# Designing an antibody Fv against a Pseudomonas DUF2511 protein

The target is a DUF2511 domain-containing protein from Pseudomonas. Its site combines a loop bearing hydrophobic side chains with a largely polar helical surface.

Target sequence: MIQGLKFTVITVCVLAAFNCAAGTKTQTVSRVDFAEAWPFTVDSVDLTCEGPSPKALARTDDGTVYALNGSARSAAKSRGWADGRDITKPSPTMPSVKMDYSNIVQIAQELCQGS

Starting Fv: VH: QVQLVQSGAEVKKPGSSVKVSCKASGGLLFIPRVGWVRQAPGQGLEWVGSVNVLLGTTNYARKFQGRVTITADKSSNIAYMELTSLRFEDTAVYYCARILVIYSYSDDNTDTEVLDVWGQGTTVTVSS VL: QSALTQPPSASGSPGQSVTISCTGTYNDIGDDTPVSWYQQHAGKVPKLMIFEDSKRASGVPDRFSGSKSGNTASLTVSGLQAEDEADYYCSSGLFDDSKIVFGGGTKLTVL

The two are predicted to dock like this:
């Protein structure tokens, strides 16, 4: 049972290394938050969003950025993003298609609105 | 394993309102979005609208705009559809259904929505 | 009432093939807009049969097939059986639009 979703805005700034990501809004979502409804083959992702045509994105621990929605997939080759369907489990009710991750897309898209 | 169980039949007078419930059951499965479809006697399926259960965002068919309110209680996994200012032609079976997004592998990246799990239907009769 | 046009009825004898058409405008059904099909037996709830024009939902027999050409989608039921007698609805819905449209339905009678 999902009691609620944890929403974390992470601003990462490493002053000594000049690798500051200040102002980048992220939202971590994980298997623990979604239980059996968790759609991905990895345990957690950091969600981000780009642009006014919202491009919903998920970053895994290895730094790979995955495109989650059509707008992001259309830009993926030029931006160097992987396809989010590649880390998405088969649907338990229709195994020939991927699990529905539309709630995660909507959470990511909200990050464009609050930026 | 997902099941949608709807509230019982309603008999209503013209001008009144009806509120139909739709509860997800059959385990702890998450249902991200619920759609509502109605079917008048002897007629076809007609889209009413949808709600995102987690975020509460809605989308209503133009025909029902202003008369329908679709809500969800994410803590209990119950969605509701309320239709106001009832008319005789609102007599129908009202179905809730899970919206499943199909993520296309086509070159045009066209993602679609289907209704893969349906509630049993709730008969609403508008009668004087 | 419906933006998608289906014949109101279709019929066939056991063992034959029957094709049900679903025609829309360019914006409803085109080369880029996938179509789904639902079966509804009398007094029962609808059941998803076909999605993405031609893919069968889980448990749907392979005698049900779908296709699309231009603005017309087709559902073909081959090897017709008595239990195929039902109403059939085409549907389209783009995720980005959050809107689902149904055809008017076709009553399939098995003679």
């Amino acid at each position: 049972m999902i009691q609620g979703l944890k929403f974390t805005v992470i601003t990462v700034c490493v002053l000594a290394a000049f690798n500051c990501a200040a102002g980048t809004k992220t939202q971590t979502v994980s298997r623990v938050d979604f239980a059996e409804a968790w759609p991905f083959t990895v345990d957690s992702v950091d969600l981000t969003c780009e642009g006014p045509s919202p491009k919903a994105l998920a970053r895994t621990d290895d730094g790979t950025v995955y495109a989650l929605n059509g707008s992001a997939r259309s830009a993926a080759k030029s931006r160097g993003w992987a396809d989010g369907r590649d880390i998405t489990k088969p649907s338990p009710t229709m195994p020939s298609v991927k699990m529905d991750y539309s709630n995660i897309v909507q959470i990511a898209q909200e990050l464009c609105q609050g930026s | 394993q997902v099941q949608l169980v709807q509230s019982g039949a309603e008999v209503k007078k013209p001008g009144s309102s009806v509120k139909v419930s739709c509860k997800a059951s059959g385990g702890l499965l998450f249902i991200p979005r619920v759609g509502w479809v109605r079917q008048a006697p002897g007629q076809g399926l007609e889209w009413v609208g949808s709600v995102n259960v987690l975020l509460g965002t809605t989308n209503y068919a133009r025909k029902f705009q202003g008369r329908v309110t679709i809500t969800a209680d994410k803590s209990s996994n119950i969605a509701y559809m309320e239709l106001t200012s009832l008319r005789f032609e609102d007599t129908a079976v009202y179905y809730c259904a899970r919206i499943l997004v199909i993520y296309s592998y086509s070159d045009d990246n066209t993602d679609t929505e289907v209704l893969d799990v349906w509630g049993q239907g709730t008969t609403v009769t508008v009668s004087s | 009432q419906s933006a998608l046009t289906q014949p109101p009825s279709a019929s066939g004898s056991p063992g034959q093939s029957v094709t049900i058409s679903c025609t829309g405008t360019y914006n409803d059904i085109g080369d880029d807009t996938p179509v789904s099909w639902y079966q509804q037996h009398a007094g029962k709830v609808p059941k998803l049969m076909i999605f993405e024009d031609s893919k069968r939902a889980s448990g749907v027999p392979d005698r049900f097939s779908g296709s699309k050409s231009g603005n017309t989608a087709s559902l073909t039921v081959s090897g017709l059986q008595a239990e195929d007698e039902a109403d059939y609805y085409c549907s389209s819905g783009l995720f980005d639009d959050s809107k689902i449209v149904f055809g008017g339905g076709t009553k399939l009678t098995v003679l």

All structures and binding effects here are computed predictions, not measurements, and may be mistaken. Numbering is sequential along each chain. Binder residues carry the prefix VH or VL, and unprefixed residues belong to the target, whose loop includes M94, V97 and D100 and leads into a helix bearing S102, N103 and Q106. Each design is made from, and compared with, the best so far, called the incumbent.

## 1. VH L100→P and VH I102→F

Predicted binding deteriorates sharply after VH L100→P and VH I102→F. In the starting CDR-H3, VH L100 grazes M94 and D100, while VH I102 rests against V97. The variant cannot be placed reliably. Proline may distort the loop, or phenylalanine may crowd it. The starting design is kept.

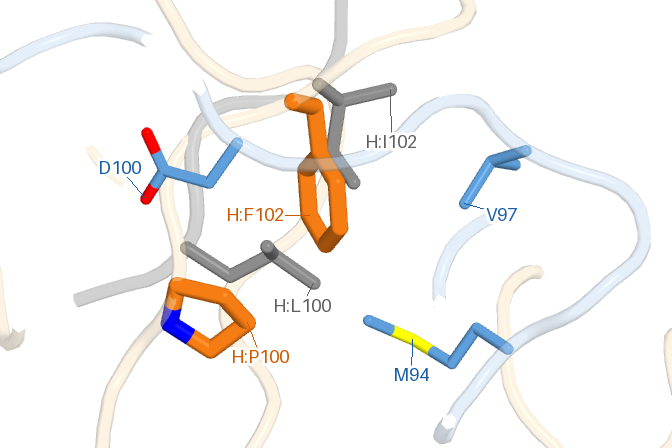
VH L100→P and VH I102→F near M94, V97 and D100, with old side chains gray, new ones orange and target residues blue. Here and below, any dashes link polar atoms that lie close in one sampled model; the text goes by what most predictions agree on, which may be fewer bonds.

## 2. VH L100→F

VH L100→F leaves the Fv a stronger predicted binder. Where leucine only brushes M94 and D100, phenylalanine lies against M94, V97, M99 and D100, suggesting that the larger ring better covers the loop's hydrophobic surface. Elsewhere, VH N109 gains a hydrogen bond to R73, VH L55 reaches E110 and VH D116 meets M94. This design becomes the incumbent.

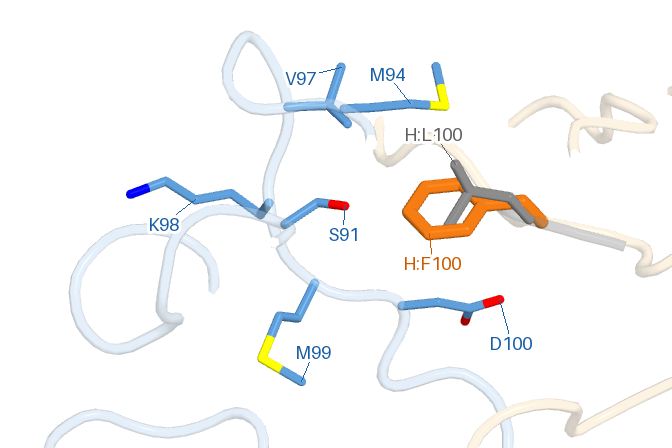
VH L100→F beside the target loop, including M94, V97, M99 and D100.

## 3. VH I31→F and VL D96→E

With VH I31→F and VL D96→E, affinity is estimated to be higher than the incumbent's. One mutation enlarges a CDR-H1 side chain and the other lengthens a CDR-L3 acid. Neither position contacts the target consistently before or after, so the contacts do not explain the gain. Both are carried forward.

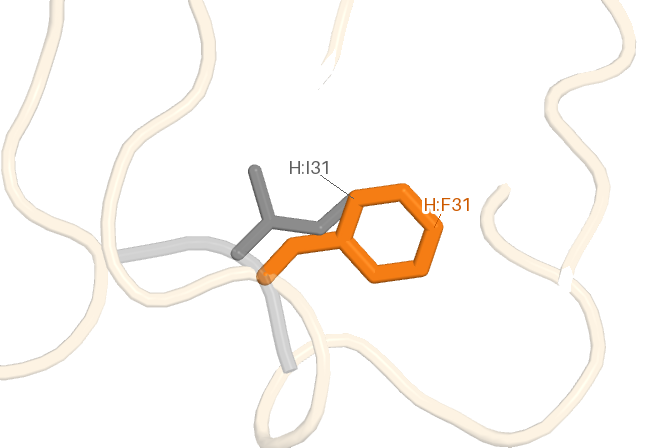
VH I31→F, with no target residue close enough to draw.

## 4. VL F95→L

Modelled binding deteriorates greatly after VL F95→L. This CDR-L3 phenylalanine covers S102, V105 and Q106 on the helix, whereas leucine holds no lasting contact. The backbone hydrogen bond from VH Y103 to R85 also disappears. Hydrophobicity alone seems insufficient without the ring's reach and flat face, and the incumbent stands.

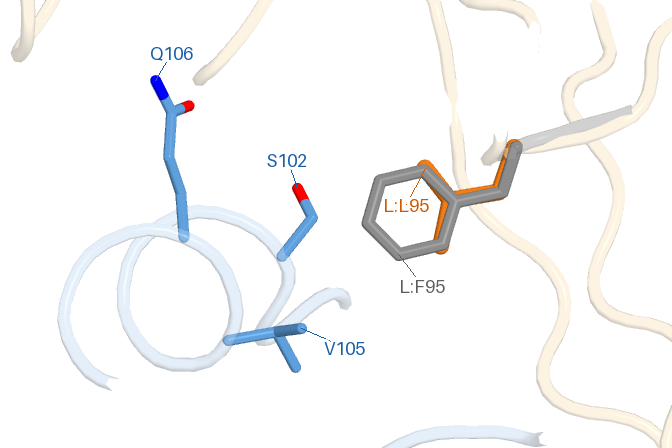
VL F95→L with S102, V105 and Q106.

## 5. VH L55→K and VH D116→H

VH L55→K and VH D116→H leave a much weaker predicted binder. VH L55 lies against Q106 and E110, but lysine merely skims Q106 and I107, forming no salt bridge to E110. VH H116 engages M94 more closely than the aspartate does, yet VH F100 loses its contact with D100 and VH V101 its backbone hydrogen bond there. This loosening of CDR-H3 may underlie the result, and both mutations are dropped.

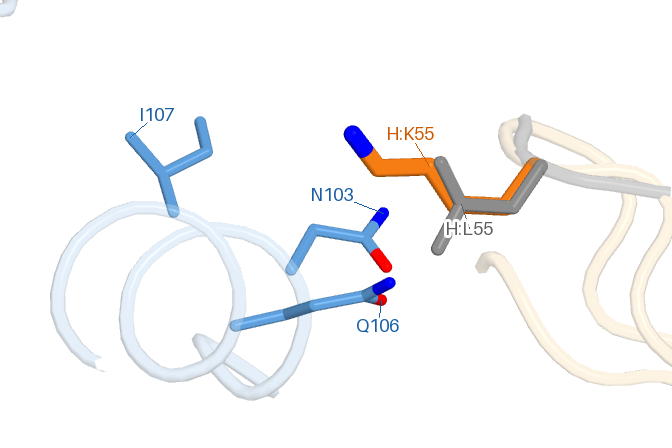
VH L55→K near N103, Q106 and I107, with the old binder laid onto the new pose.

## 6. VH L54→G and VH D116→N

The affinity of the VH L54→G, VH D116→N variant is estimated to be lower than the incumbent's. Glycine removes the CDR-H2 side chain that meets F34 and N103, and VL F95 loses Q106. The closer approach of VH N116 to M94 apparently fails to compensate, so the incumbent remains.

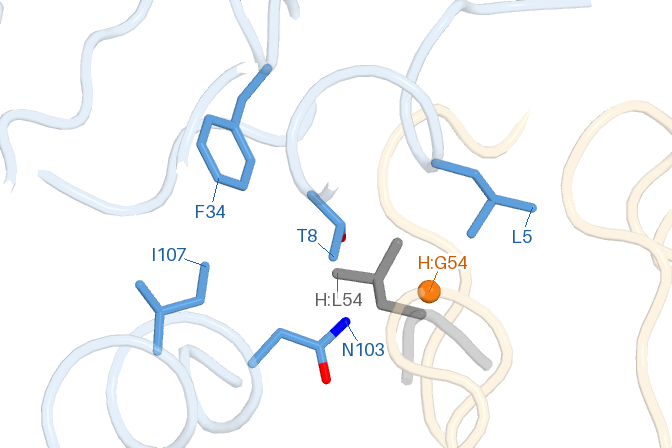
VH L54→G among target residues including F34, N103 and I107.

## 7. VH L54→E, VH L55→N, VH R98→L and VH N109→V

Computed binding deteriorates severely after VH L54→E, VH L55→N, VH R98→L and VH N109→V. The two leucines that rest on F34, N103, Q106 and E110 become polar. Meanwhile, nonpolar side chains replace VH R98, which hydrogen-bonds to T93, and VH N109, which bonds to R73 and S74. No dependable pose emerges, and no single mutation can be blamed. None is kept.

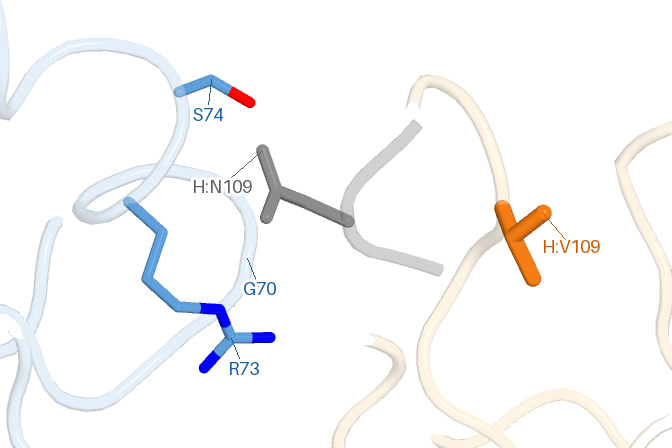
VH N109→V near G70, R73 and S74, with the variant laid onto the earlier design's pose.

## 8. VH R33→N, VH V34→I, VH Y103→F and VH D107→P

VH R33→N, VH V34→I, VH Y103→F and VH D107→P together yield a stronger predicted binder. VH N33 hydrogen-bonds to S102 and Q106, which arginine only brushes, so a compact amide may suit this polar helix. VH F103 gives up the tyrosine's hydrogen bonds but extends its packing from R85 and Y101 to D100, S102 and V105. The other two positions make no persistent contact, and VL F51 gains P95. Credit cannot be divided, and all four mutations enter the incumbent.

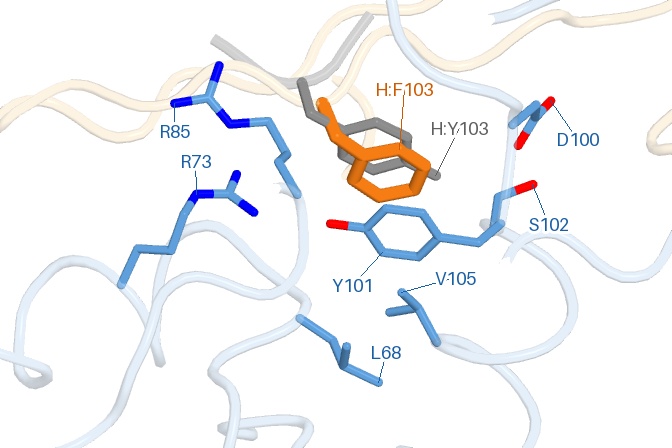
VH Y103→F among target residues including R85, D100, Y101, S102 and V105.

## 9. VH I99→H and VL F95→Y

With VH I99→H and VL F95→Y, estimated affinity falls below the incumbent's. VH position 99 stays in marginal contact with D100. VL Y95 keeps S102 but loses V105 and Q106, perhaps because the added hydroxyl shifts the ring, although the histidine could also contribute. Neither is retained.

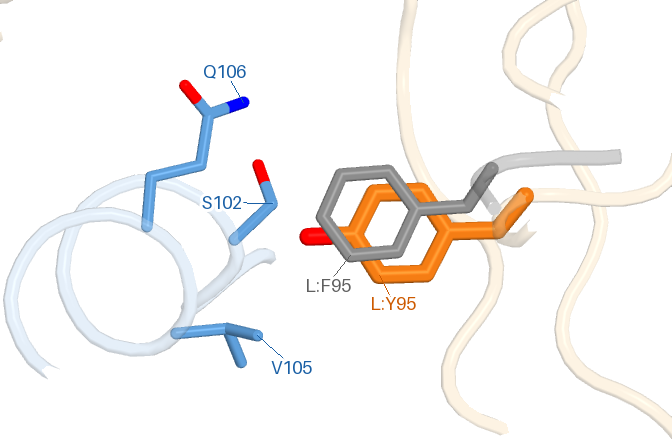
VL F95→Y with S102, V105 and Q106.

## 10. VH L29→E, VH L54→Y, VH F103→I and VL E96→Q

Predicted binding worsens after VH L29→E, VH L54→Y, VH F103→I and VL E96→Q. VH E29 gains A37, and VH Y54 exchanges I107 for I2 and F34. However, VH I103 retains only R85 and Y101, and VL Q96 loses faint contacts with G70 and S71. Losing the ring at VH position 103 may outweigh the peripheral gains. The incumbent is unchanged.

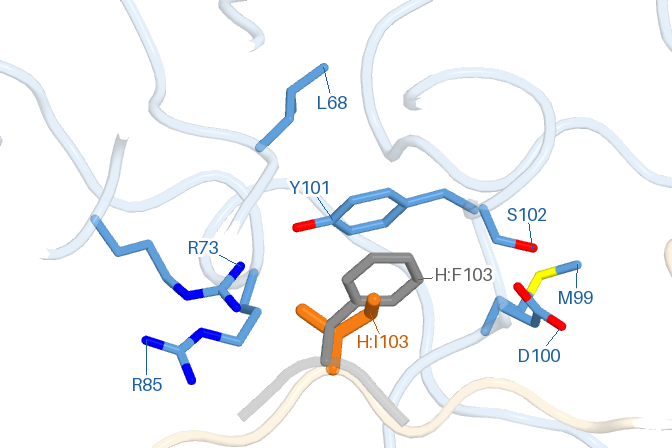
VH F103→I among target residues including R85, D100, Y101 and S102.

## 11. VH V114→A and VL E52→W

VH V114→A and VL E52→W are expected to leave a far weaker binder. Their respective light contacts with M94 and V97 vanish, and VL F51 loses P95. These modest losses all involve the target loop but do not fully explain so large a decline. Both mutations are discarded.

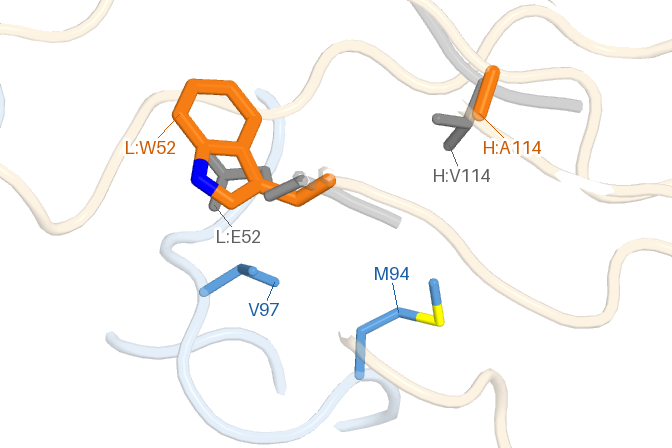
VH V114→A and VL E52→W with M94 and V97.

## 12. VH L29→F, VH F30→Y, VH F31→K and VL F95→S

Affinity with VH L29→F, VH F30→Y, VH F31→K and VL F95→S is estimated to be far below the incumbent's. CDR-H1 contacts change little: VH F29 grazes A37, VH Y30 still rests on it, and VH K31 preserves the backbone hydrogen bond to N103. The small, polar VL S95 loses the helix entirely, making it a plausible cause in light of design 4. The incumbent stays.

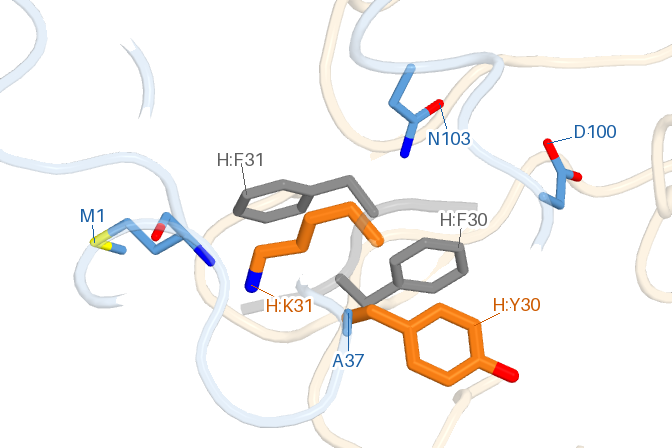
VH F30→Y and VH F31→K with M1, A37, D100 and N103.

## 13. VH F31→I, VH F100→L, VH F103→Y and VH N109→F

Modelled binding deteriorates steeply after VH F31→I, VH F100→L, VH F103→Y and VH N109→F. The first three restore starting residues. VH I31 keeps its backbone bond to N103, but VH L100 loses V97, consistent with design 2. VH Y103 trades packing against S102 and V105 for a hydrogen bond to the S102 backbone. VH F109, lacking an amide, loses R73. All four are set aside.

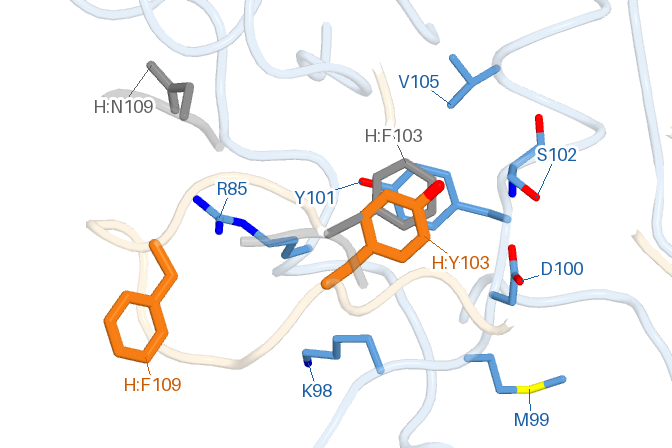
VH F103→Y and VH N109→F with target residues including R85, D100, S102 and V105.

## 14. VH S106→D and VH V114→I

VH S106→D and VH V114→I leave the Fv a stronger predicted binder. Isoleucine's extra carbon turns a glancing contact with M94 into proper packing. VH D106 now brushes R85, whose positive charge may favor the acid. CDR-H3 also resettles: VH F103 releases V105 and forms a main-chain hydrogen bond with K98, while VH Y105 moves from R85 to S96 and V97. Either mutation could drive the gain, and both are kept.

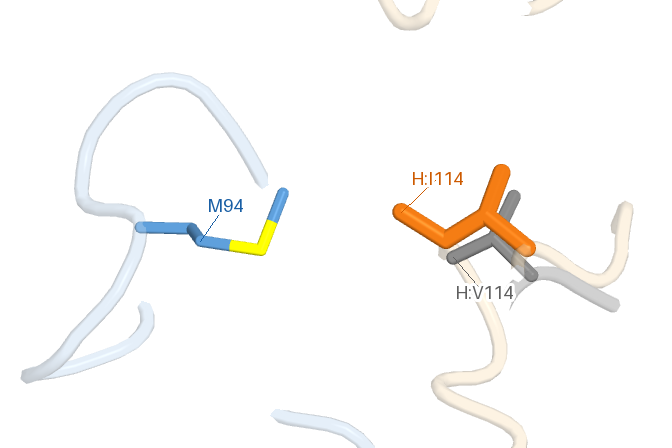
VH V114→I beside M94.

## What the target wants from a binder

Design 14 is the best overall and is predicted to bind far better than the start. It carries VH I31→F, VH R33→N, VH V34→I, VH L100→F, VH Y103→F, VH S106→D, VH D107→P, VH V114→I and VL D96→E.

Final Fv: VH: QVQLVQSGAEVKKPGSSVKVSCKASGGLLFFPNIGWVRQAPGQGLEWVGSVNVLLGTTNYARKFQGRVTITADKSSNIAYMELTSLRFEDTAVYYCARIFVIFSYDPDNTDTEILDVWGQGTTVTVSS VL: QSALTQPPSASGSPGQSVTISCTGTYNDIGDDTPVSWYQQHAGKVPKLMIFEDSKRASGVPDRFSGSKSGNTASLTVSGLQAEDEADYYCSSGLFEDSKIVFGGGTKLTVL

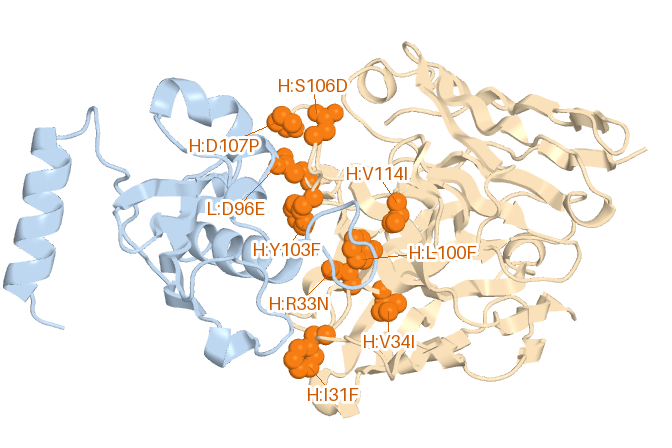
The final complex, with the target pale blue, the binder pale orange and side chains that differ from the start as orange spheres.

The predictions most clearly favor two phenylalanines, each supported by a single mutation: VH F100 against M94, V97 and D100, and VL F95 against the helix. Evidence from combined mutations also favors VH F103 by R85 and Y101, a bulky aliphatic residue at VH 114 against M94, and leucines at VH 54 and VH 55 along the helix. Polar partners complete the modelled interface, with the amides of VH N33 and VH N52 bonding to the helix and VH D111 forming a salt bridge with R73.

The predictions disfavor replacing VL F95, whether with leucine or, in combined designs, tyrosine or serine. Less certainly, they argue against proline at VH 100, removing the ring at VH 103, shrinking VH 114, making the CDR-H2 leucines polar, or making VH N109 hydrophobic.